The binder covers a patch of a putative pterin-4-alpha-carbinolamine dehydratase from Actinomycetota, where two helices present nonpolar side chains among charged ones, beside a loop near the start of the chain. Every structure and binding effect described here is computed, not measured.

Target: MRRGWRTRGTRSDYLSDALAVLGGWTQDGVQLKRVLLCDDSQHADLTERIKVAADTLHVRPQINRTDGHTQILLGTPDGDPITDGDVTLAARIEDAYRTVVGPH

Starting binder, a 93-residue minibinder: SGELERLLREMRELLEQMKRLAAENGSVAIYAVEFIITMSKFNRRLDEDDDLSEAERERFERRGEPLYERAKRVMEEAREQEERREREERENQ

Predicted structure:
């Protein structure tokens, strides 16, 4: 019986792999959480970029401004499973953040 | 099995993008996540496709394994390179 590359083909196993690749995302119960250091202007830019990506992916992130940070939650508090779209959006958020705060 | 062929093709394309970005010292994260997701879809479809014979299933598995193993190596090497860079930057402060 083959194992390894196809073992743990469950949703839970690939989420662990994806989180390891992303870095900075933590799993809080059934949600994914990211906290990003940014000022108000960067927050506005980042929020717009996230909403565009989220619309394309049919995902509804929660985006909150907190003192000096942007908090992003993916998934619902009701215990619905994290979807492929949620994880894709998390990767897109990392790219958007790098663009917003990085050198040009 | 057209879906399985499409998913394998997508995995190959994502792997090529990861390799290109790694060679350019760029971040592989977006393509790596997409590869993991596509691989998950491939594995789910492979398990759930009632029209596949056992022999066909085994052939798809053998085609997917080298893509996974190569992608894993690319991700590991990119992470090691990033850690080395971060360590060097701390030492130059």
């Amino acid at each position: 019986m083959r194992r390894g590359w196809r073992t743990r083909g469950t949703r839970s196993d690939y989420l662990s792999d994806a989180l390891a690749v992303l870095g900075g995302w933590t799993q809080d119960g059934v949600q994914l959480k990211r906290v990003l250091l940014c000022d108000d202007s960067q927050h506005a830019d980042l929020t717009e970029r996230i909403k565009v990506a989220a619309d394309t992916l049919h995902v509804r992130p929660q985006i909150n401004r907190t003192d000096g940070h942007t908090q992003i939650l993916l998934g619902t508090p009701d215990g619905d499973p994290i979807t492929d779209g949620d994880v894709t959006l998390a990767a897109r958020i990392e790219d958007a953040y790098r663009t917003v705060v990085g050198p040009h | 099995s057209g879906e399985l062929e499409r998913l394998l093709r997508e995995m190959r394309e994502l792997l090529e993008q990861m390799k290109r970005l790694a060679a350019e010292n760029g971040s592989v994260a977006i393509y790596a996540v997409e590869f993991i997701i596509t691989m998950s879809k491939f594995n789910r479809r492979l398990d759930e496709d009632d029209d596949l014979s056992e022999a066909e299933r085994e052939r798809f598995e053998r085609r997917g394994e080298p893509l996974y193993e190569r992608a894993k190596r690319v991700m590991e090497e990119a992470r090691e390179q990033e850690e080395r860079r971060e360590r060097e930057e701390r030492e130059n402060q």

Each trial makes two replacements in the template, the binder's best version so far.

## Trial 1: Met11 and Phe42

Q: Binder Met11 has no steady target contact, while Phe42 rests against target Trp5. What do Met11Leu and Phe42His do?

A: The predicted effect is strongly negative, and no reliable pose emerges. Polar histidine may partner tryptophan poorly, or Leu11 may disturb the binder's fold.

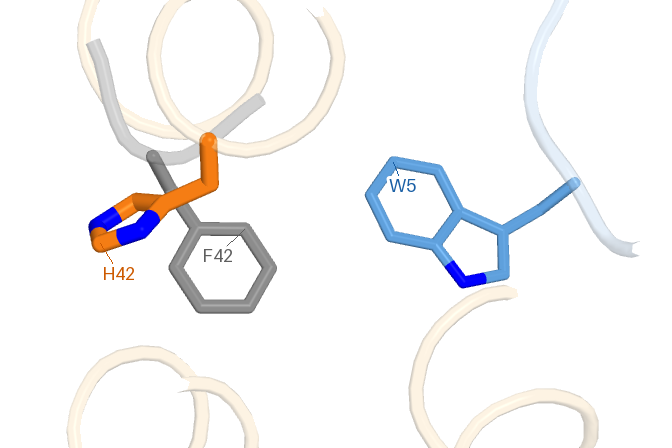
Phe42His near target Trp5, with the old side chain gray, the new one orange and the target blue. Here and below, any dashes link polar atoms that lie close in one sampled model; the text counts only contacts that most of the models share.

## Trial 2: Lys41 and Asp47

Q: Binder Lys41 grazes target Asp84, and Asp47 forms a salt bridge with target Arg6. How do Lys41Tyr and Asp47Trp fare?

A: The pair is predicted to be neutral, so the template stays. Tyr41 hydrogen-bonds to Asp84 and Trp47 lies against Arg6, while binder Asn43 loses its hydrogen bonds to Arg6. Gains and losses may cancel.

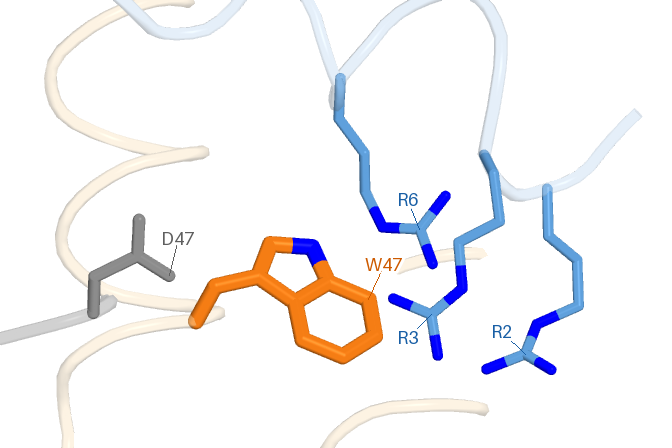
Asp47Trp with target Arg2, Arg3 and Arg6.

## Trial 3: Gly64 and Tyr68

Q: Binder Gly64 brushes target Trp5, and Tyr68 packs against it. What follows from Gly64Trp and Tyr68Leu?

A: The prediction hardly moves. Trp64 only skims target Arg6, and Leu68 still meets Trp5, suggesting that this contact needs no aromatic ring.

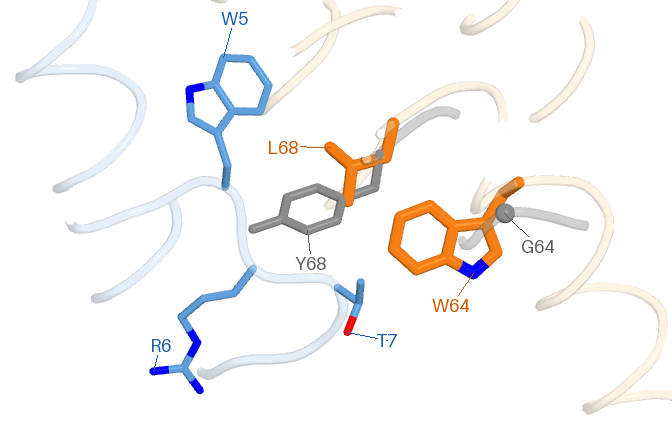
Tyr68Leu and Gly64Trp with target Trp5, Arg6 and Thr7.

## Trial 4: Ile37 and Arg44

Q: Binder Ile37 sits against target Asp84 and Val87, while Arg44 has no regular partner. What about Ile37Leu and Arg44His?

A: The variant comes out level in the prediction. Leu37 keeps Asp84 but loses Val87, and His44 stays unengaged. A similarly sized nonpolar residue seems acceptable at 37.

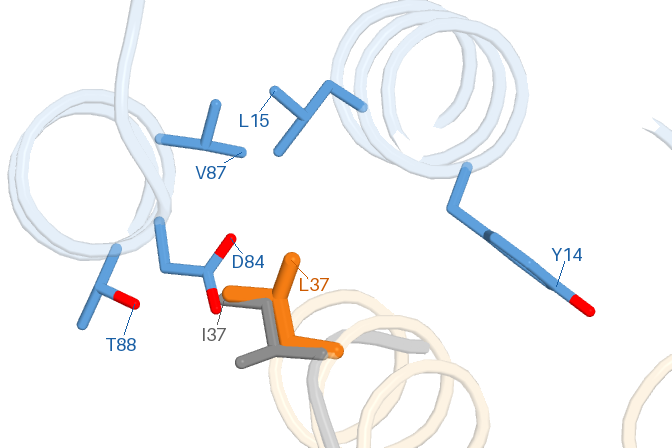
Ile37Leu with target Tyr14, Asp84 and Val87.

## Trial 5: Phe35 and Glu91

Q: Neither Phe35 nor Glu91 of the binder steadily touches the target. What happens with Phe35Tyr and Glu91Ile?

A: The pair is predicted to be beneficial, and both replacements enter the template. Neither new residue engages the target, although binder Glu82 gains a salt bridge to target Arg98. Any effect is probably indirect, and neither replacement can be credited alone.

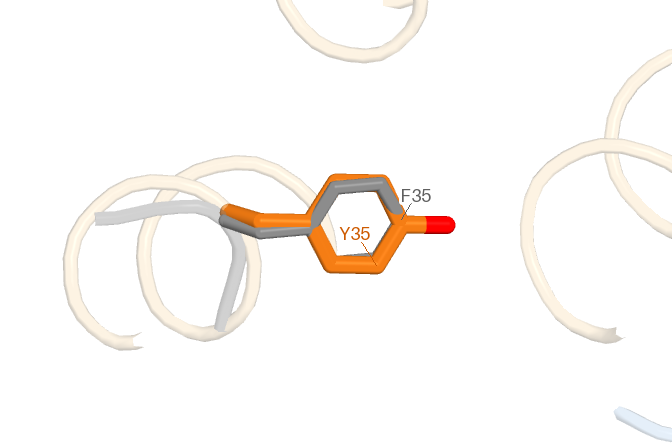
Phe35Tyr, with no target residue close enough to draw.

## Trial 6: Ser27 and Ile37

Q: Binder Ser27, in a loop, touches target Arg98, and Ile37 now contacts target Tyr14 and Asp84. How do Ser27His and Ile37Tyr compare?

A: This variant is much less likely to bind, by the model. His27 adds a hydrogen bond to Arg98, but Tyr37 loses Tyr14, the pose shifts and binder Glu82's salt bridge breaks. Either larger side chain could be crowding the interface.

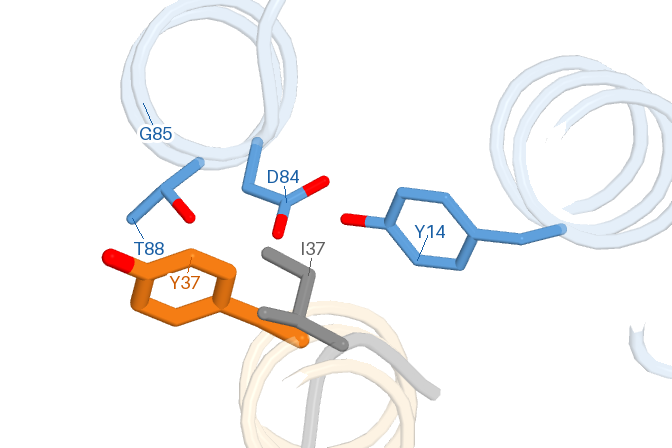
Ile37Tyr with target Tyr14, Asp84 and Thr88.

## Trial 7: Val33 and Glu61

Q: Binder Val33 nestles among target Leu22, Val87 and Ala91. Glu61 hydrogen-bonds to target Trp5 through the backbone and pairs with Arg6. What do Val33Ile and Glu61Ala bring?

A: They come out behind in the prediction. Ile33 additionally reaches target Ala18 and Val21, while Ala61 scarcely meets the target loop. The lost salt bridge may matter, or isoleucine may overfill its pocket.

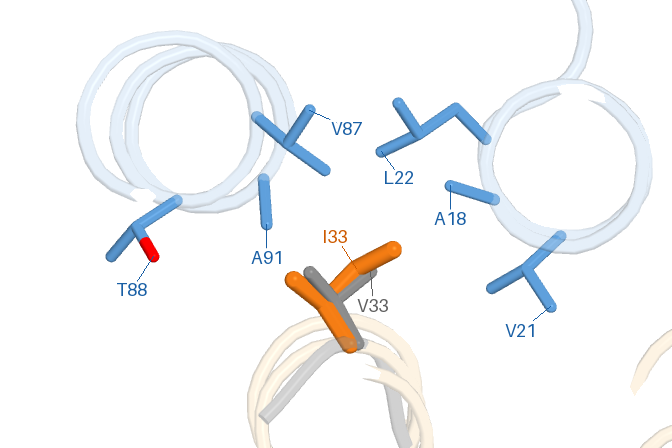
Val33Ile with target Ala18, Val21, Leu22, Val87 and Ala91.

## Trial 8: Met39 and Leu46

Q: Binder Met39 leans on target Trp5, and Leu46 on target Arg6. What is the effect of Met39Tyr and Leu46Tyr?

A: The pair is predicted to be highly deleterious. Neither tyrosine holds a target contact, and the shifted pose puts binder Glu16 near the like-charged target Asp17. The bulky rings may not fit beside the loop.

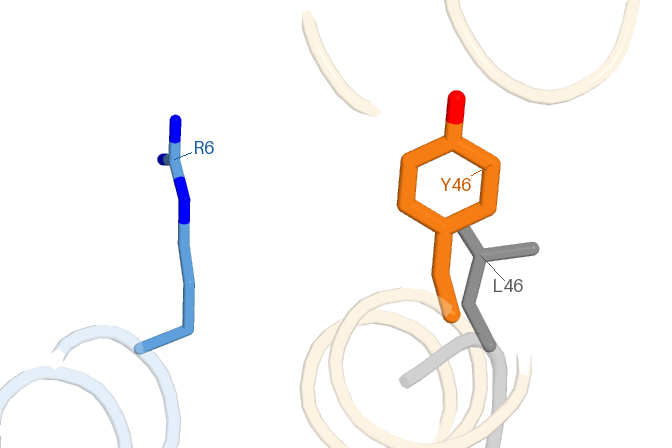
Leu46Tyr with target Arg6.

## Trial 9: Val33 and Asp47

Q: Binder Val33 contacts target Leu22, Val87 and Ala91, and Asp47 pairs with target Arg6. Where do Val33Arg and Asp47Trp lead?

A: The design falls far behind in the prediction, with no dependable pose. Since Asp47Trp was tolerated in trial 2, suspicion falls on Arg33, which would push a long, charged side chain into a nonpolar pocket.

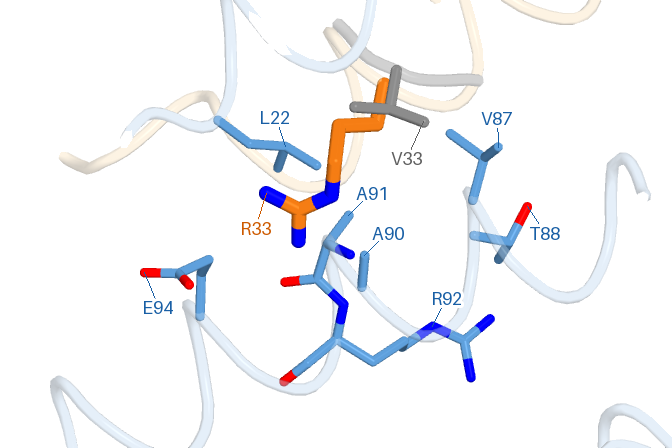
Val33Arg laid onto the template's pose, with target Leu22, Val87 and Ala91.

## Trial 10: Ser40 and Asn43

Q: Binder Ser40 lies against target Tyr14, and Asn43 hydrogen-bonds to target Arg6. What comes of Ser40His and Asn43Val?

A: The predicted effect is negative. His40 hydrogen-bonds to target Asp17 and the Thr10 backbone, and Val43 touches target Trp5, Arg6 and Gly9. However, Asn43's hydrogen bonds and binder Glu82's salt bridge disappear, so the new contacts may come at the expense of the overall fit.

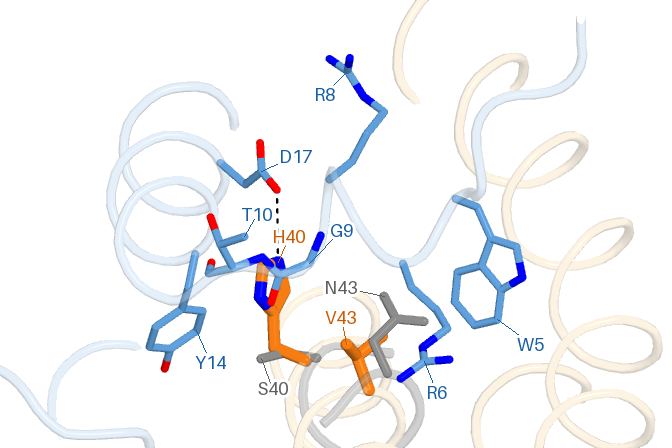
Ser40His and Asn43Val with target Arg6, Thr10, Tyr14 and Asp17.

## Trial 11: Ala29 and Met39

Q: Binder Ala29 only just reaches target Val21, Leu22 and Ala91, while Met39 contacts target Trp5. How do Ala29Val and Met39Asn perform?

A: The variant is more likely to bind, by the model, and becomes the template. Val29 settles against Leu22 and Ala91, and Asn39 has no steady partner. Binder Tyr68 gains a hydrogen bond to target Asp17, while Asn43 loses its bonds to target Arg6. Valine plausibly fills spare nonpolar space, though the replacements are not tested separately.

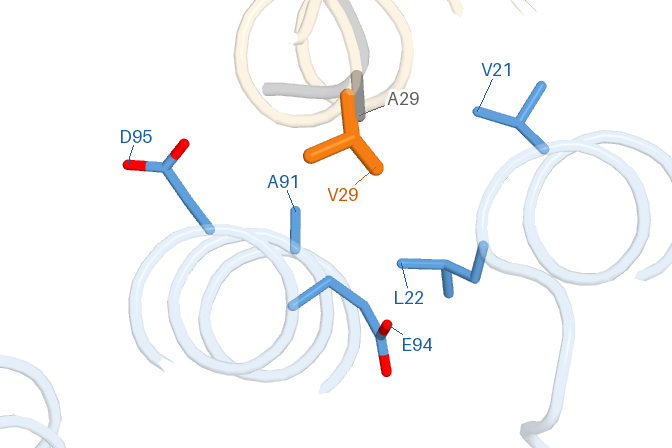
Ala29Val with target Val21, Leu22 and Ala91.

## Trial 12: Ile30 and Glu61

Q: Binder Ile30 covers target Ala91, Arg92 and Asp95, and Glu61 pairs with target Arg6. What do Ile30Val and Glu61Ala change?

A: The predicted effect is neutral, and the template stands. Val30 keeps the same partners, Ala61 disengages, and in a shifted pose binder Ser27 hydrogen-bonds to Asp95. Glu61's salt bridge appears dispensable here, which hints that Ile33 contributed to the setback in trial 7.

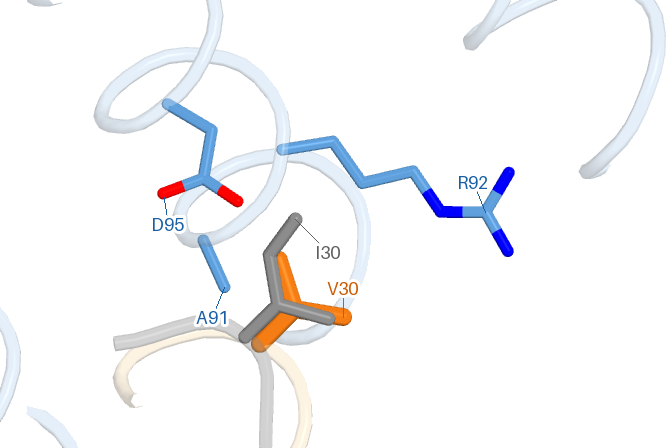
Ile30Val with target Ala91, Arg92 and Asp95.

## Trial 13: Ser40 and Glu61

Q: Binder Ser40 meets target Tyr14, and Glu61 bridges to target Arg6. What results from Ser40Ala and Glu61Ala?

A: The combination is predicted to be deleterious. Ala40 still touches Tyr14, but Ala61 has no partner and the pose moves, pulling binder Asn25 and Ser27 off target Arg98. Trial 12 tolerated Glu61Ala, so Ser40Ala is the likelier cause, although its own contact does not explain why.

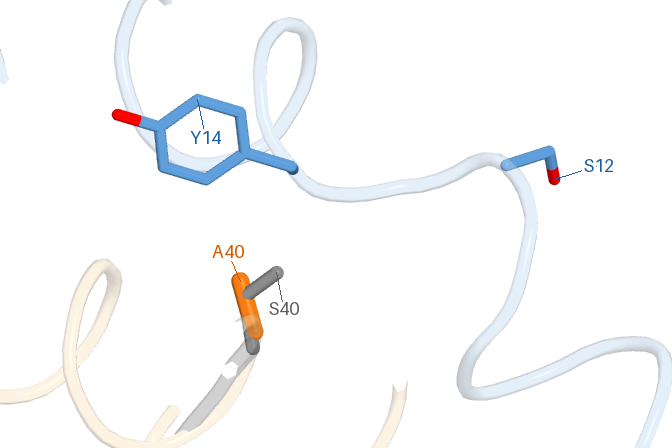
Ser40Ala with target Ser12 and Tyr14.

## Trial 14: Ser27 and Glu65

Q: Binder Ser27 adjoins target Arg98, and Glu65 lies along target Trp5. How does the design respond to Ser27Trp and Glu65Leu?

A: It becomes far less likely to bind, by the model. Trp27 spreads across target Glu94, Asp95 and Arg98, while Leu65 leaves Trp5. The pose shifts, and binder Asn25 and Glu34 lose hydrogen bonds to target Arg98 and Thr88, respectively. As in trial 6, bulk at 27 may displace the binder, but Leu65 could also be responsible.

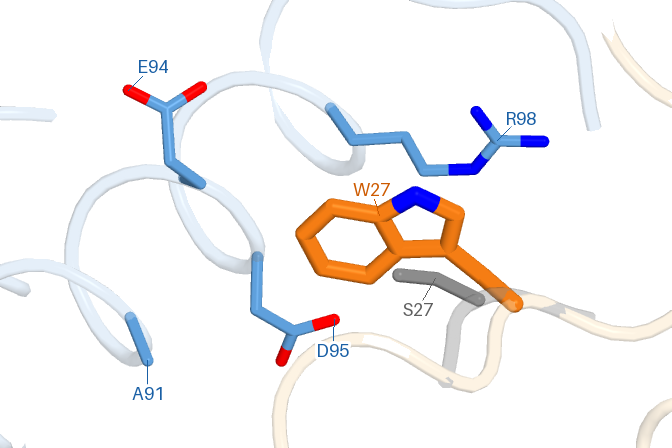
Ser27Trp with target Glu94, Asp95 and Arg98.

## Trial 15: Gly64 and Glu82

Q: Binder Gly64 now has no steady target contact, and Glu82 pairs with target Arg98. What do Gly64Lys and Glu82Asp do?

A: The predicted effect is sharply negative. Neither new residue engages the target, and the pose changes. Aspartate may be too short to reach Arg98, while lysine adds positive charge near the target's arginine-rich loop.

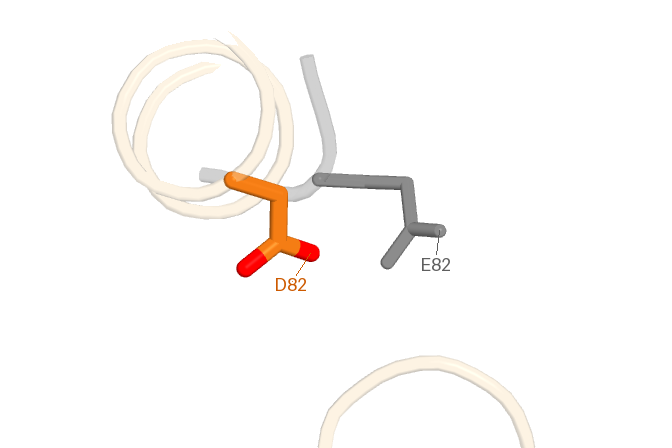
Glu82Asp, with the old binder laid onto the new pose and no target residue close enough to draw.

## Trial 16: Asp47 and Glu65

Q: Binder Asp47 bridges to target Arg6, and Glu65 contacts target Trp5. How do Asp47Glu and Glu65Leu turn out?

A: They come out far behind in the prediction. Glu47 merely brushes target Arg8 and Gly9, Leu65 loses Trp5, and the pose shifts. Trial 2 tolerated losing Asp47's salt bridge, whereas both variants carrying Glu65Leu fall steeply, making that replacement the stronger suspect.

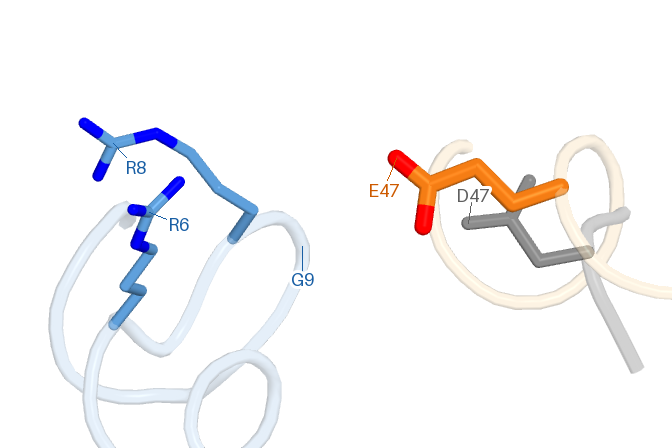
Asp47Glu with target Arg6, Arg8 and Gly9.

## What the target wants

The best design comes from trial 11 and carries Ala29Val, Phe35Tyr, Met39Asn and Glu91Ile. It is predicted to be far more likely to bind than the starting binder, with a confidently modelled interface.

Final binder: SGELERLLREMRELLEQMKRLAAENGSVVIYAVEYIITNSKFNRRLDEDDDLSEAERERFERRGEPLYERAKRVMEEAREQEERREREERINQ

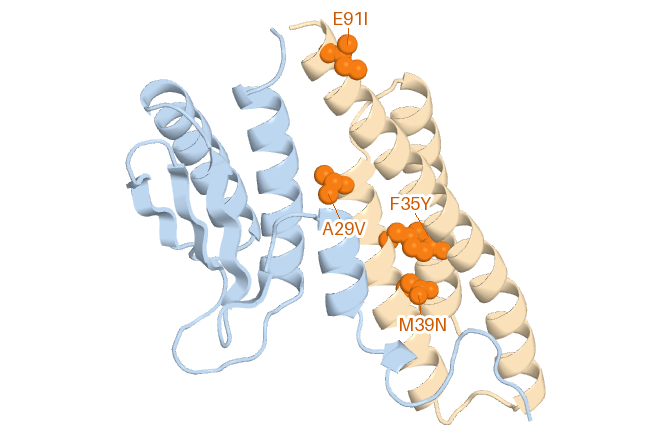
The final complex, with the target pale blue, the binder pale orange and side chains differing from the start as orange spheres.

The predictions favor compact nonpolar side chains along the binder's second helix. Val29 and Val33 meet target Leu22 and Ala91, Ile30 covers target Ala91 to Asp95, and Ile36 and Ile37 reach target Tyr14. Valine appears acceptable at 30 and leucine at 37, while serine seems preferred at 40.

Around this core, the predictions favor acidic binder residues: Glu82 facing target Arg98, Glu65 beside target Trp5 and, less critically, Asp47 and Glu61 facing target Arg6. Binder Asn25, Glu34 and Tyr68 add hydrogen bonds to target Arg98, Thr88 and Asp17, respectively.

They disfavor arginine at binder position 33, bulky rings at 27, 37, 39 and 46, histidine at 42, leucine at 65 and a shorter acid at 82. Because every replacement comes with a partner, each of these preferences remains an inference.